A loop tryptophan, next to a proline, was the most distinctive residue of this site on a bacterial DinB family protein. The site also held a second tryptophan, two phenylalanines and a polar patch of histidines and arginines.

Target sequence: MASYLDELYAHQEWADAEYWRAFEAHATALADKAIRARLLHIHQVQCAYVWIAGTRAAQFEFKKVEDFPTMADLKQYARQGHAQMIAIVKAATEKQLDETLEIPWFKPPLKVSVRHALMQAAMHSHYHRGQNATRLRELGGEPPMTDFILWVRDGKPAAKWE

Starting minibinder, 85 residues in three helices: SKSFTSAQFKQFFFIFAFIMAQDLLLEEAERSESSGGSSSSKLEELERLQEDIEDEYDDMDEDLSFDDIYDRMDELEDAIEELRS

Co-folded model of the target and the binder:
């Protein structure tokens, strides 16, 4: 059970790294306001789930694109978030994954498991990467193929951020 | 169990509200660009809502009661639902 979350999160990091390399290879895309805003959203939500699932030791800090002097700084923010998420997933016991979280947005608050919250974070990232793929094509770039099954076919490679 | 302290529950509420507002903002920004780049009134309202959520989070009072949080939840939920249409 925990092993599929390990693979889900390894794939997520690999997929994000593939998209970063694709944007860095296409200067118009790397400079694009829509791509930049969506990259921040992807990685900020990943970091929000790091806070929700386990760290909560510090106050969560909202970020703006302006908080990153360079895109390399935003990429480093993403890499730190991935490292923290992978550590959480690797350390989690089945009992911890089955623990209940209450999402305060819903009325009444929605009870989900830690497992469900971790699944949502990865699915959310996948959804938004697809929207960035569309934007990259509009700008004349070629989005990477980051289907989970292609990652499996290729031997589940480690993320390649450079 | 993954219990939240009172402060953490308040933080989680604003974090989730921000995530929801930002999702809507990104969707509306794409729609606006597809329509020739004019800002919509919905886009401007979503930008303002996101700023309000950030400001409230930054100014969050440690003494804020759960009743006050639940009242604020209702207000933000209504605002976001009004903008979601």
């Amino acid at each position: 059970m925990a092993s599929y979350l390990d693979e889900l999160y390894a794939h997520q990091e690999w997929a994000d790294a593939e998209y970063w390399r694709a944007f860095e290879a296409h200067a118009t895309a790397l400079a694009d306001k829509a791509i930049r805003a969506r990259l921040l959203h992807i990685h900020q939500v990943q970091c929000a789930y790091v806070w929700i699932a386990g760290t909560r030791a510090a106050q969560f800090e909202f970020k703006k694109v302006e908080d990153f002097p360079t895109m390399a700084d935003l990429k480093q923010y993403a890499r730190q978030g991935h490292a923290q998420m992978i550590a959480i997933v690797k350390a989690a016991t089945e009992k911890q994954l089955d623990e209940t979280l209450e999402i305060p947005w819903f009325k009444p608050p929605l009870k989900v498991s830690v497992r469900h919250a971790l699944m949502q974070a990865a699915m959310h990232s996948h959804y938004h990467r697809g929207q960035n793929a569309t934007r990259l094509r509009e700008l004349g770039g070629e989005p990477p193929m980051t289907d989970f099954i292609l990652w499996v076919r290729d031997g589940k490679p480690a993320a390649k951020w450079e | 169990s993954k219990s939240f302290t009172s402060a953490q529950f308040k933080q989680f509420f604003f974090i989730f509200a921000f995530i929801m507002a930002q999702d809507l903002l990104l969707e509306e920004a794409e729609r606006s660009e597809s329509s020739g780049g004019s800002s919509s009134s919905k886009l401007e309202e979503l930008e303002r809502l996101q700023e309000d959520i950030e400001d409230e989070y930054d100014d969050m009072d440690e003494d804020l009661s759960f009743d006050d949080i639940y009242d604020r939840m209702d207000e933000l939920e209504d605002a976001i639902e009004e903008l979601r249409s």

All structures were modelled, and each gain, loss or tie in binding was computed rather than measured. Every mutant was made from the baseline, the best binder up to that point, and substitutions always refer to the binder.

The first mutant combined S1H, F14V, Q22E and M73E. Binder S1 and F14 had grazed target E99 and F62, Q22 had hydrogen-bonded to target H41, and M73 had rested on target W105. The set was predicted to weaken binding greatly. No reliable pose emerged, so contacts could not explain the loss.

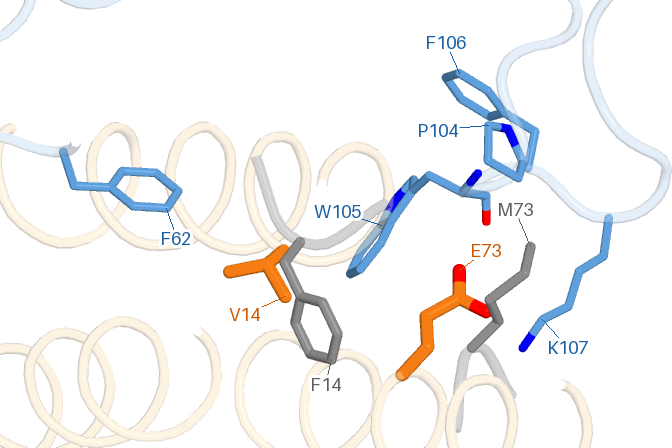
M73E and F14V near target W105 and F62, with old side chains gray, new ones orange and target residues blue. Each close-up shows one of several predicted models, with close polar atoms joined by dashes; the text counts only contacts that most of the models share.

K2S replaced a lysine in the N-terminal loop that touched target E99, L101 and the A53 backbone, close to the like-charged R56. The predicted effect was neutral, and the baseline stayed. Serine held no lasting contact, suggesting that the lysine had offered little net benefit.

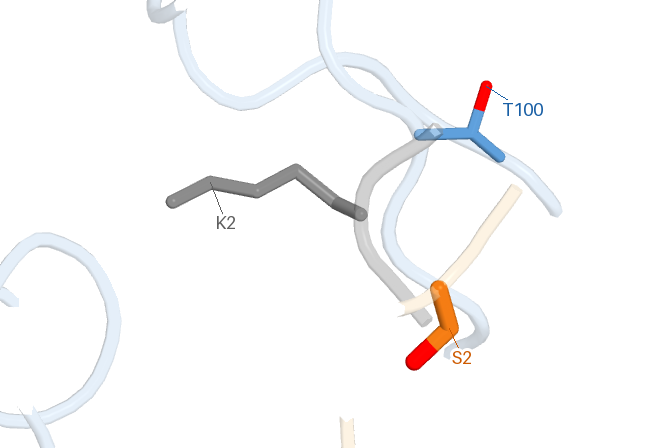
K2S near target T100, with the old binder laid onto the new pose.

I15L altered a helix 1 residue lying against target W51, F60 and F62. It was expected to reduce affinity. Leucine reached target A48 and I52 but left W51, as did binder Q8. This hydrophobic patch probably preferred the shape of isoleucine.

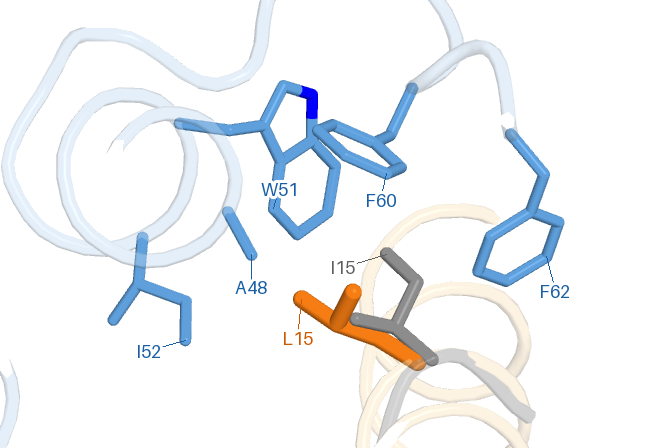
I15L among target A48, W51, I52, F60 and F62.

Q11V, one turn earlier, replaced a glutamine touching target W51 and Q59. The modelled interaction got stronger, and this became the baseline. Valine kept both partners and added target F60, while binder A7, F12 and F14 gained contacts. A nonpolar side chain likely suited the aromatic surroundings better than an amide.

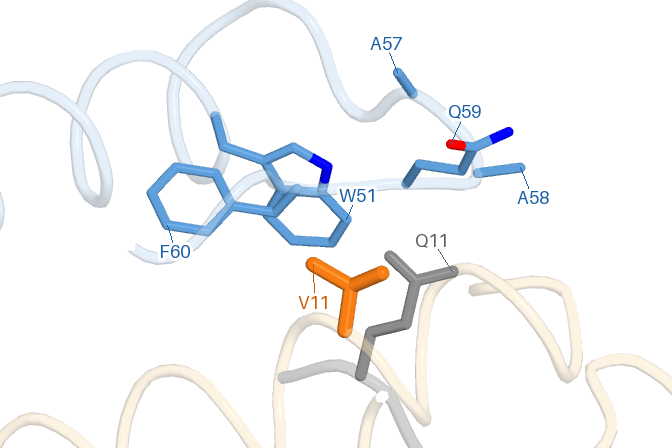
Q11V beside target W51, Q59 and F60.

Next came A7E, L26K, D74I and E77N. Binder A7 had touched target A58, and L26 target A37, R38 and H41; both helix 3 acids had paired with target K107. The predicted effect was strongly negative. Both salt bridges vanished and the new lysine sat near target R38, so lost attraction and added repulsion may both have contributed.

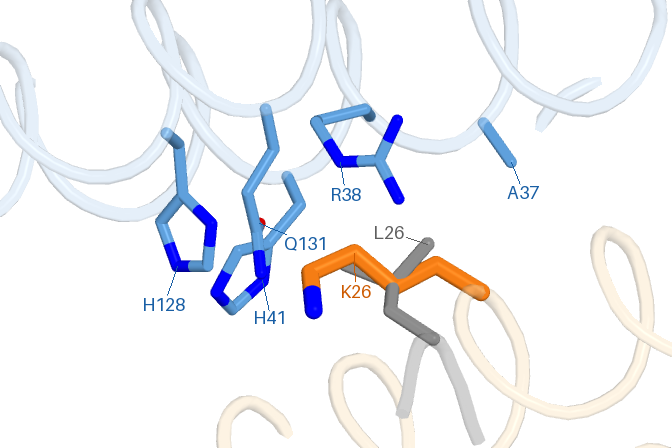
L26K beside target A37, R38 and H41.

K2I, F13L, F18M and E33R were tried together. On the target, the old residues had respectively brushed E99, covered P104 and W105, touched Q44 and F62, and paired with R135. The mutant was superior by the score, and all four were carried forward. Binder I2 lay against target R56, E99 and L101 and made a backbone hydrogen bond to T100. Binder R33 paired with target E138, although near R135, while L13 and M18 retained target W105 and F62. Better anchoring at either end of helix 1 was a plausible cause.

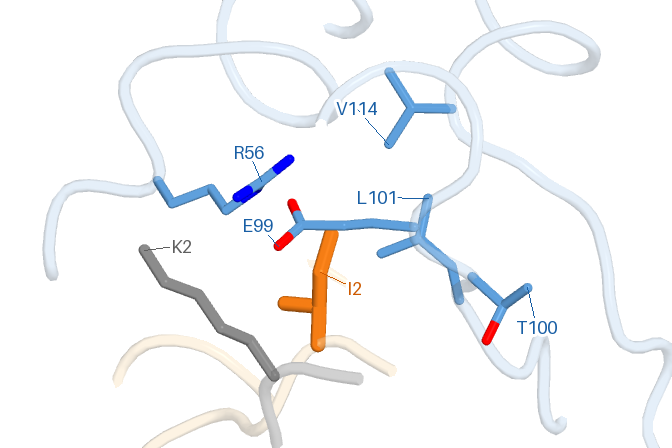
K2I with target R56, E99, T100 and L101.

F4W, A17V and L26D changed residues that touched, in turn, target W51 and L101, W105, and the A37/R38/H41 patch. The combination was predicted to weaken binding. Binder D26 gained a salt bridge to target R38, but W4 left target L101, and F12 lost target I52 and I103. The lost packing may have outweighed the polar gain.

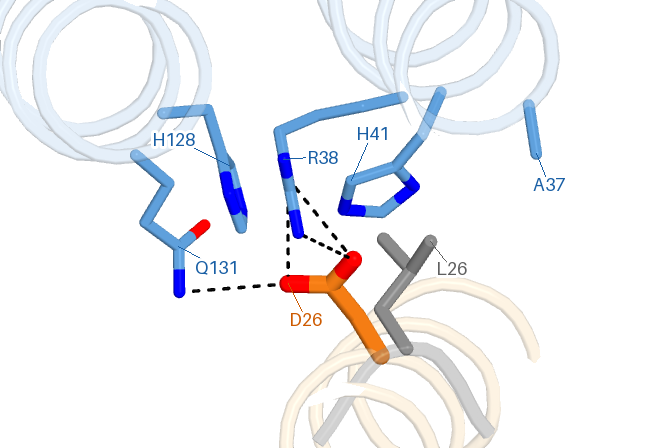
L26D near target R38, H41 and Q131.

In the mutant with A21V, D74S and E77Y, only E77 had held steady contacts, with target W105 and K107. The trio was expected to enhance affinity and became the baseline. Tyrosine stayed on target W105 without the K107 salt bridge, and binder D23 gained a hydrogen bond to target H124. Aromatic packing may have helped, though no substitution was isolated.

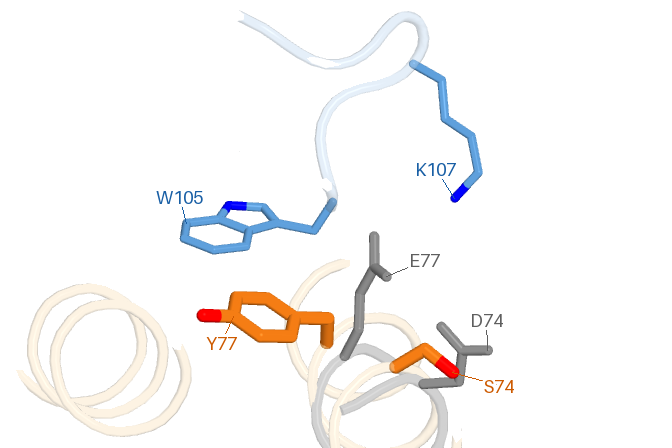
E77Y and D74S near target W105 and K107.

F16Q removed a helix 1 ring from target I52 and W105. Predicted binding was about the same, and the baseline stood. Glutamine only skimmed those residues, so the ring appeared dispensable.

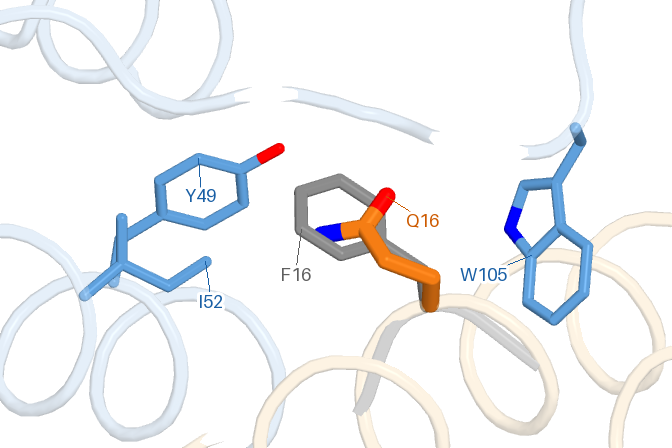
F16Q near target Y49, I52 and W105.

E30D shortened the acid paired with target R38. The mutant tied by the score and was not kept. Aspartate preserved the salt bridge, suggesting that either length could reach.

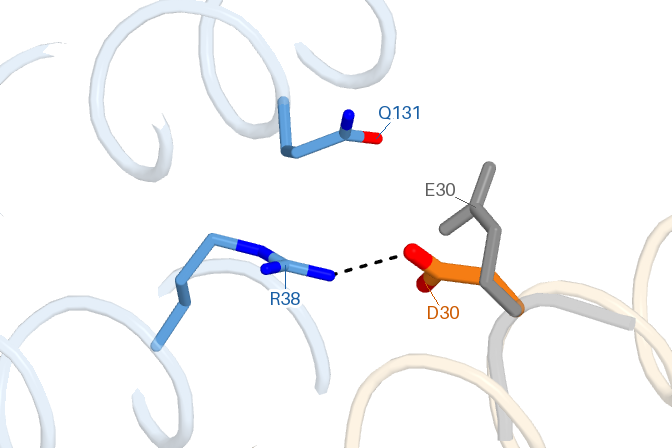
E30D near target R38 and Q131.

A7D, L13F, L26Y and E54F followed. Their old target partners were, respectively, A58, the P104/W105 loop, the A37/R38/H41 patch and K64. The modelled interaction got much weaker. Binder F13 lost hold of the loop and F54 traded a salt bridge for packing, while Y26 added a hydrogen bond to the target A37 backbone. Either loss, or the bulk of tyrosine, could have been responsible.

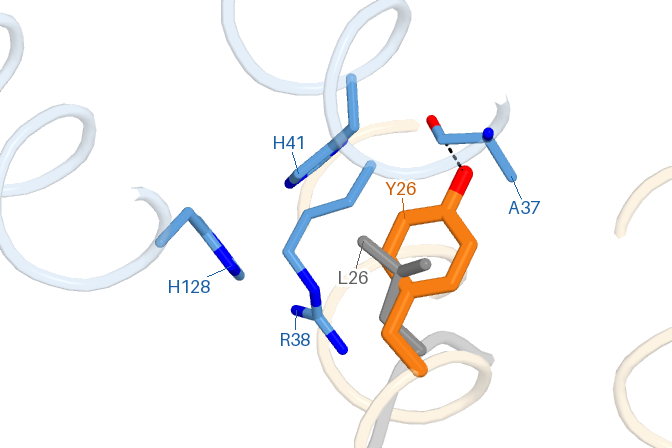
L26Y beside target A37, R38 and H41.

F12Y, F16Q and Q22G all lay in helix 1. Binder F12 had touched target W51, L101 and W105, F16 target I52 and W105, and Q22 target H41 and F62. Expected affinity hardly moved, leaving the baseline in place. Tyrosine hydrogen-bonded to the target E102 backbone, while glycine nearly lost H41. Either the effects cancelled or binder Q22 mattered little.

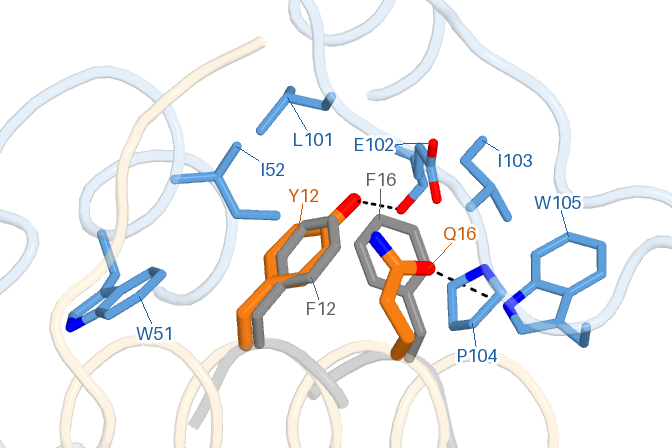
F12Y and F16Q among target W51, I52, E102 and W105.

Another mutant carried I2T, F9M, R33W and Y57V. On the target, the old residues had respectively engaged R56 and E99 to L101, P104, R135 and E138, and the F60 backbone. It was inferior by the score. Only the tryptophan found steady partners, target K33 and A34, and binder F4 left target W51 and L101. A loosened N-terminal loop was one likely cost.

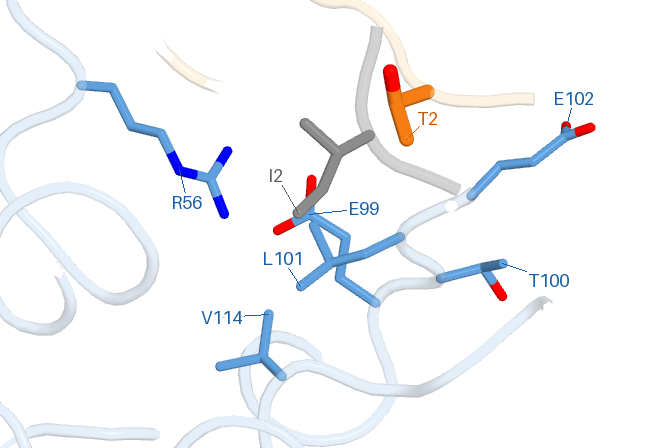
I2T near target R56, E99, T100 and L101.

V11I enlarged the residue against target W51, Q59 and F60. The predicted effect was negligible, so valine stayed. Isoleucine added target A58, but binder A7 lost that contact and I15 lost target F62, apparently an even trade.

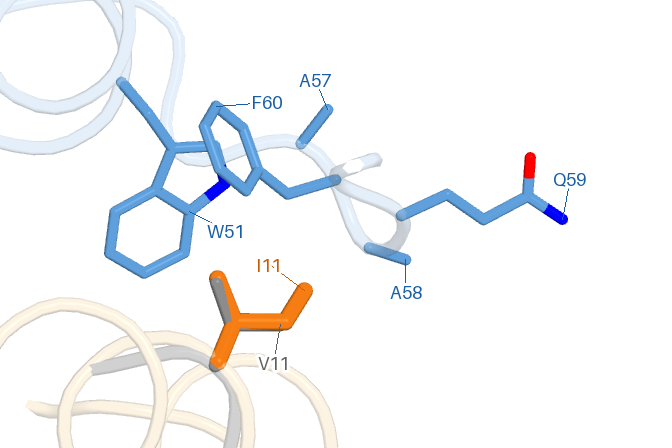
V11I beside target W51, A58, Q59 and F60.

Y70F removed the hydroxyl from a helix 3 ring on target P104. Modelled binding held level, and the baseline was unchanged. Phenylalanine made the same contact, which probably needed only the ring.

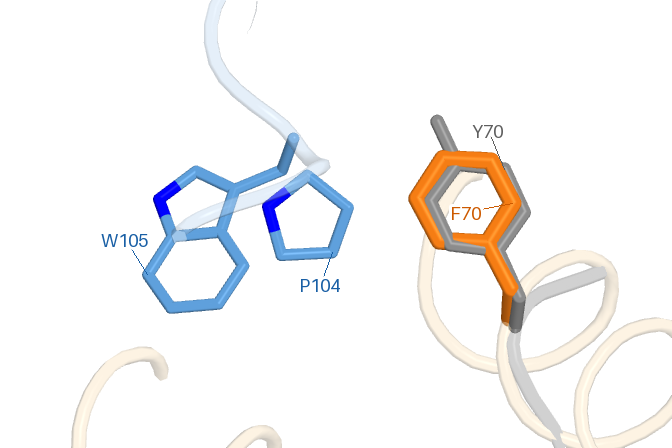
Y70F near target P104 and W105.

S1N, I15S and M18L came together. Binder S1 had grazed target T100, I15 had nestled among target A48, W51, F60 and F62, and M18 had touched target F62. The set was expected to reduce affinity. Asparagine hydrogen-bonded to target T100 and leucine retained F62, but serine scarcely reached the aromatic patch, the likeliest source of the loss.

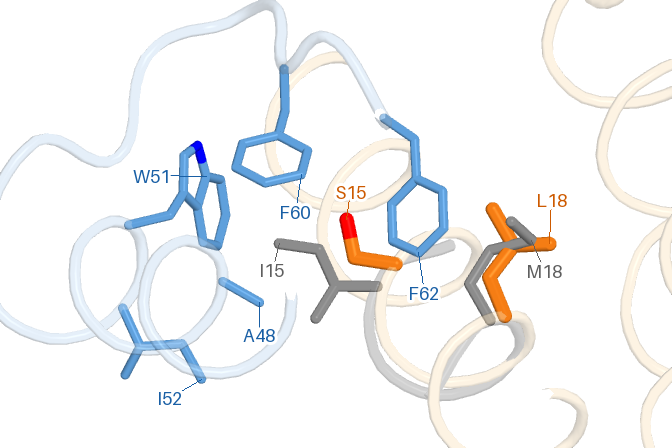
I15S and M18L near target W51, F60 and F62.

F14N, I15V and Q22L changed three neighbours of target F62. Binder I15 also filled the aromatic patch, and Q22 hydrogen-bonded to target H41. The mutant was predicted to weaken binding sharply. Asparagine disengaged, valine lost target A48 and W51, and leucine lost H41. Since Q22G had been tolerated in combination, thinner packing at binder positions 14 and 15 seemed the likelier cause.

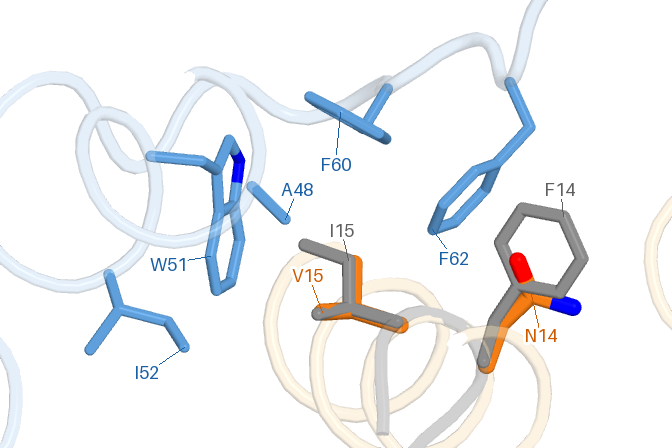
I15V and F14N near target A48, W51, F60 and F62.

The best design overall carried K2I, Q11V, F13L, F18M, A21V, E33R, D74S and E77Y. It was far superior to the start by the score, and its interface was predicted with confidence.

Final sequence: SISFTSAQFKVFLFIFAMIMVQDLLLEEAERSRSSGGSSSSKLEELERLQEDIEDEYDDMDEDLSFDDIYDRMSELYDAIEELRS

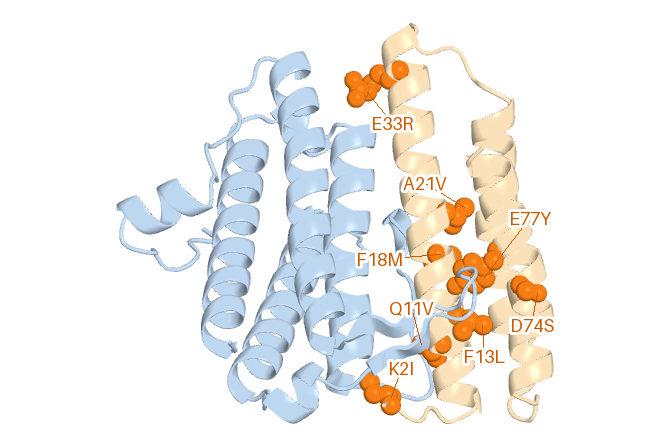
The final complex, with the target pale blue, the binder pale orange and side chains that differ from the start as orange spheres.

The predictions favored a hydrophobic face on helix 1 against target W51, F60 and F62. The clearest evidence, from single substitutions, was for valine or isoleucine at binder position 11 and isoleucine at 15. Combined substitutions gave less direct support to binder I2 beside the target strand at T100 and L101, and to binder L13 and Y77 on target W105. At the polar end, the best model placed binder D23 among target H41, H124 and H128, an acid of either length at position 30 against target R38, and binder L26 between them.

The predictions disfavored mutants that shrank or reshaped binder I15, put a charge or a large ring at position 26, or stripped several contacts at once. They were tolerant of the changes tried at binder positions 16 and 70, and an added hydrogen bond or salt bridge was no guarantee of a better modelled interaction when packing was lost elsewhere.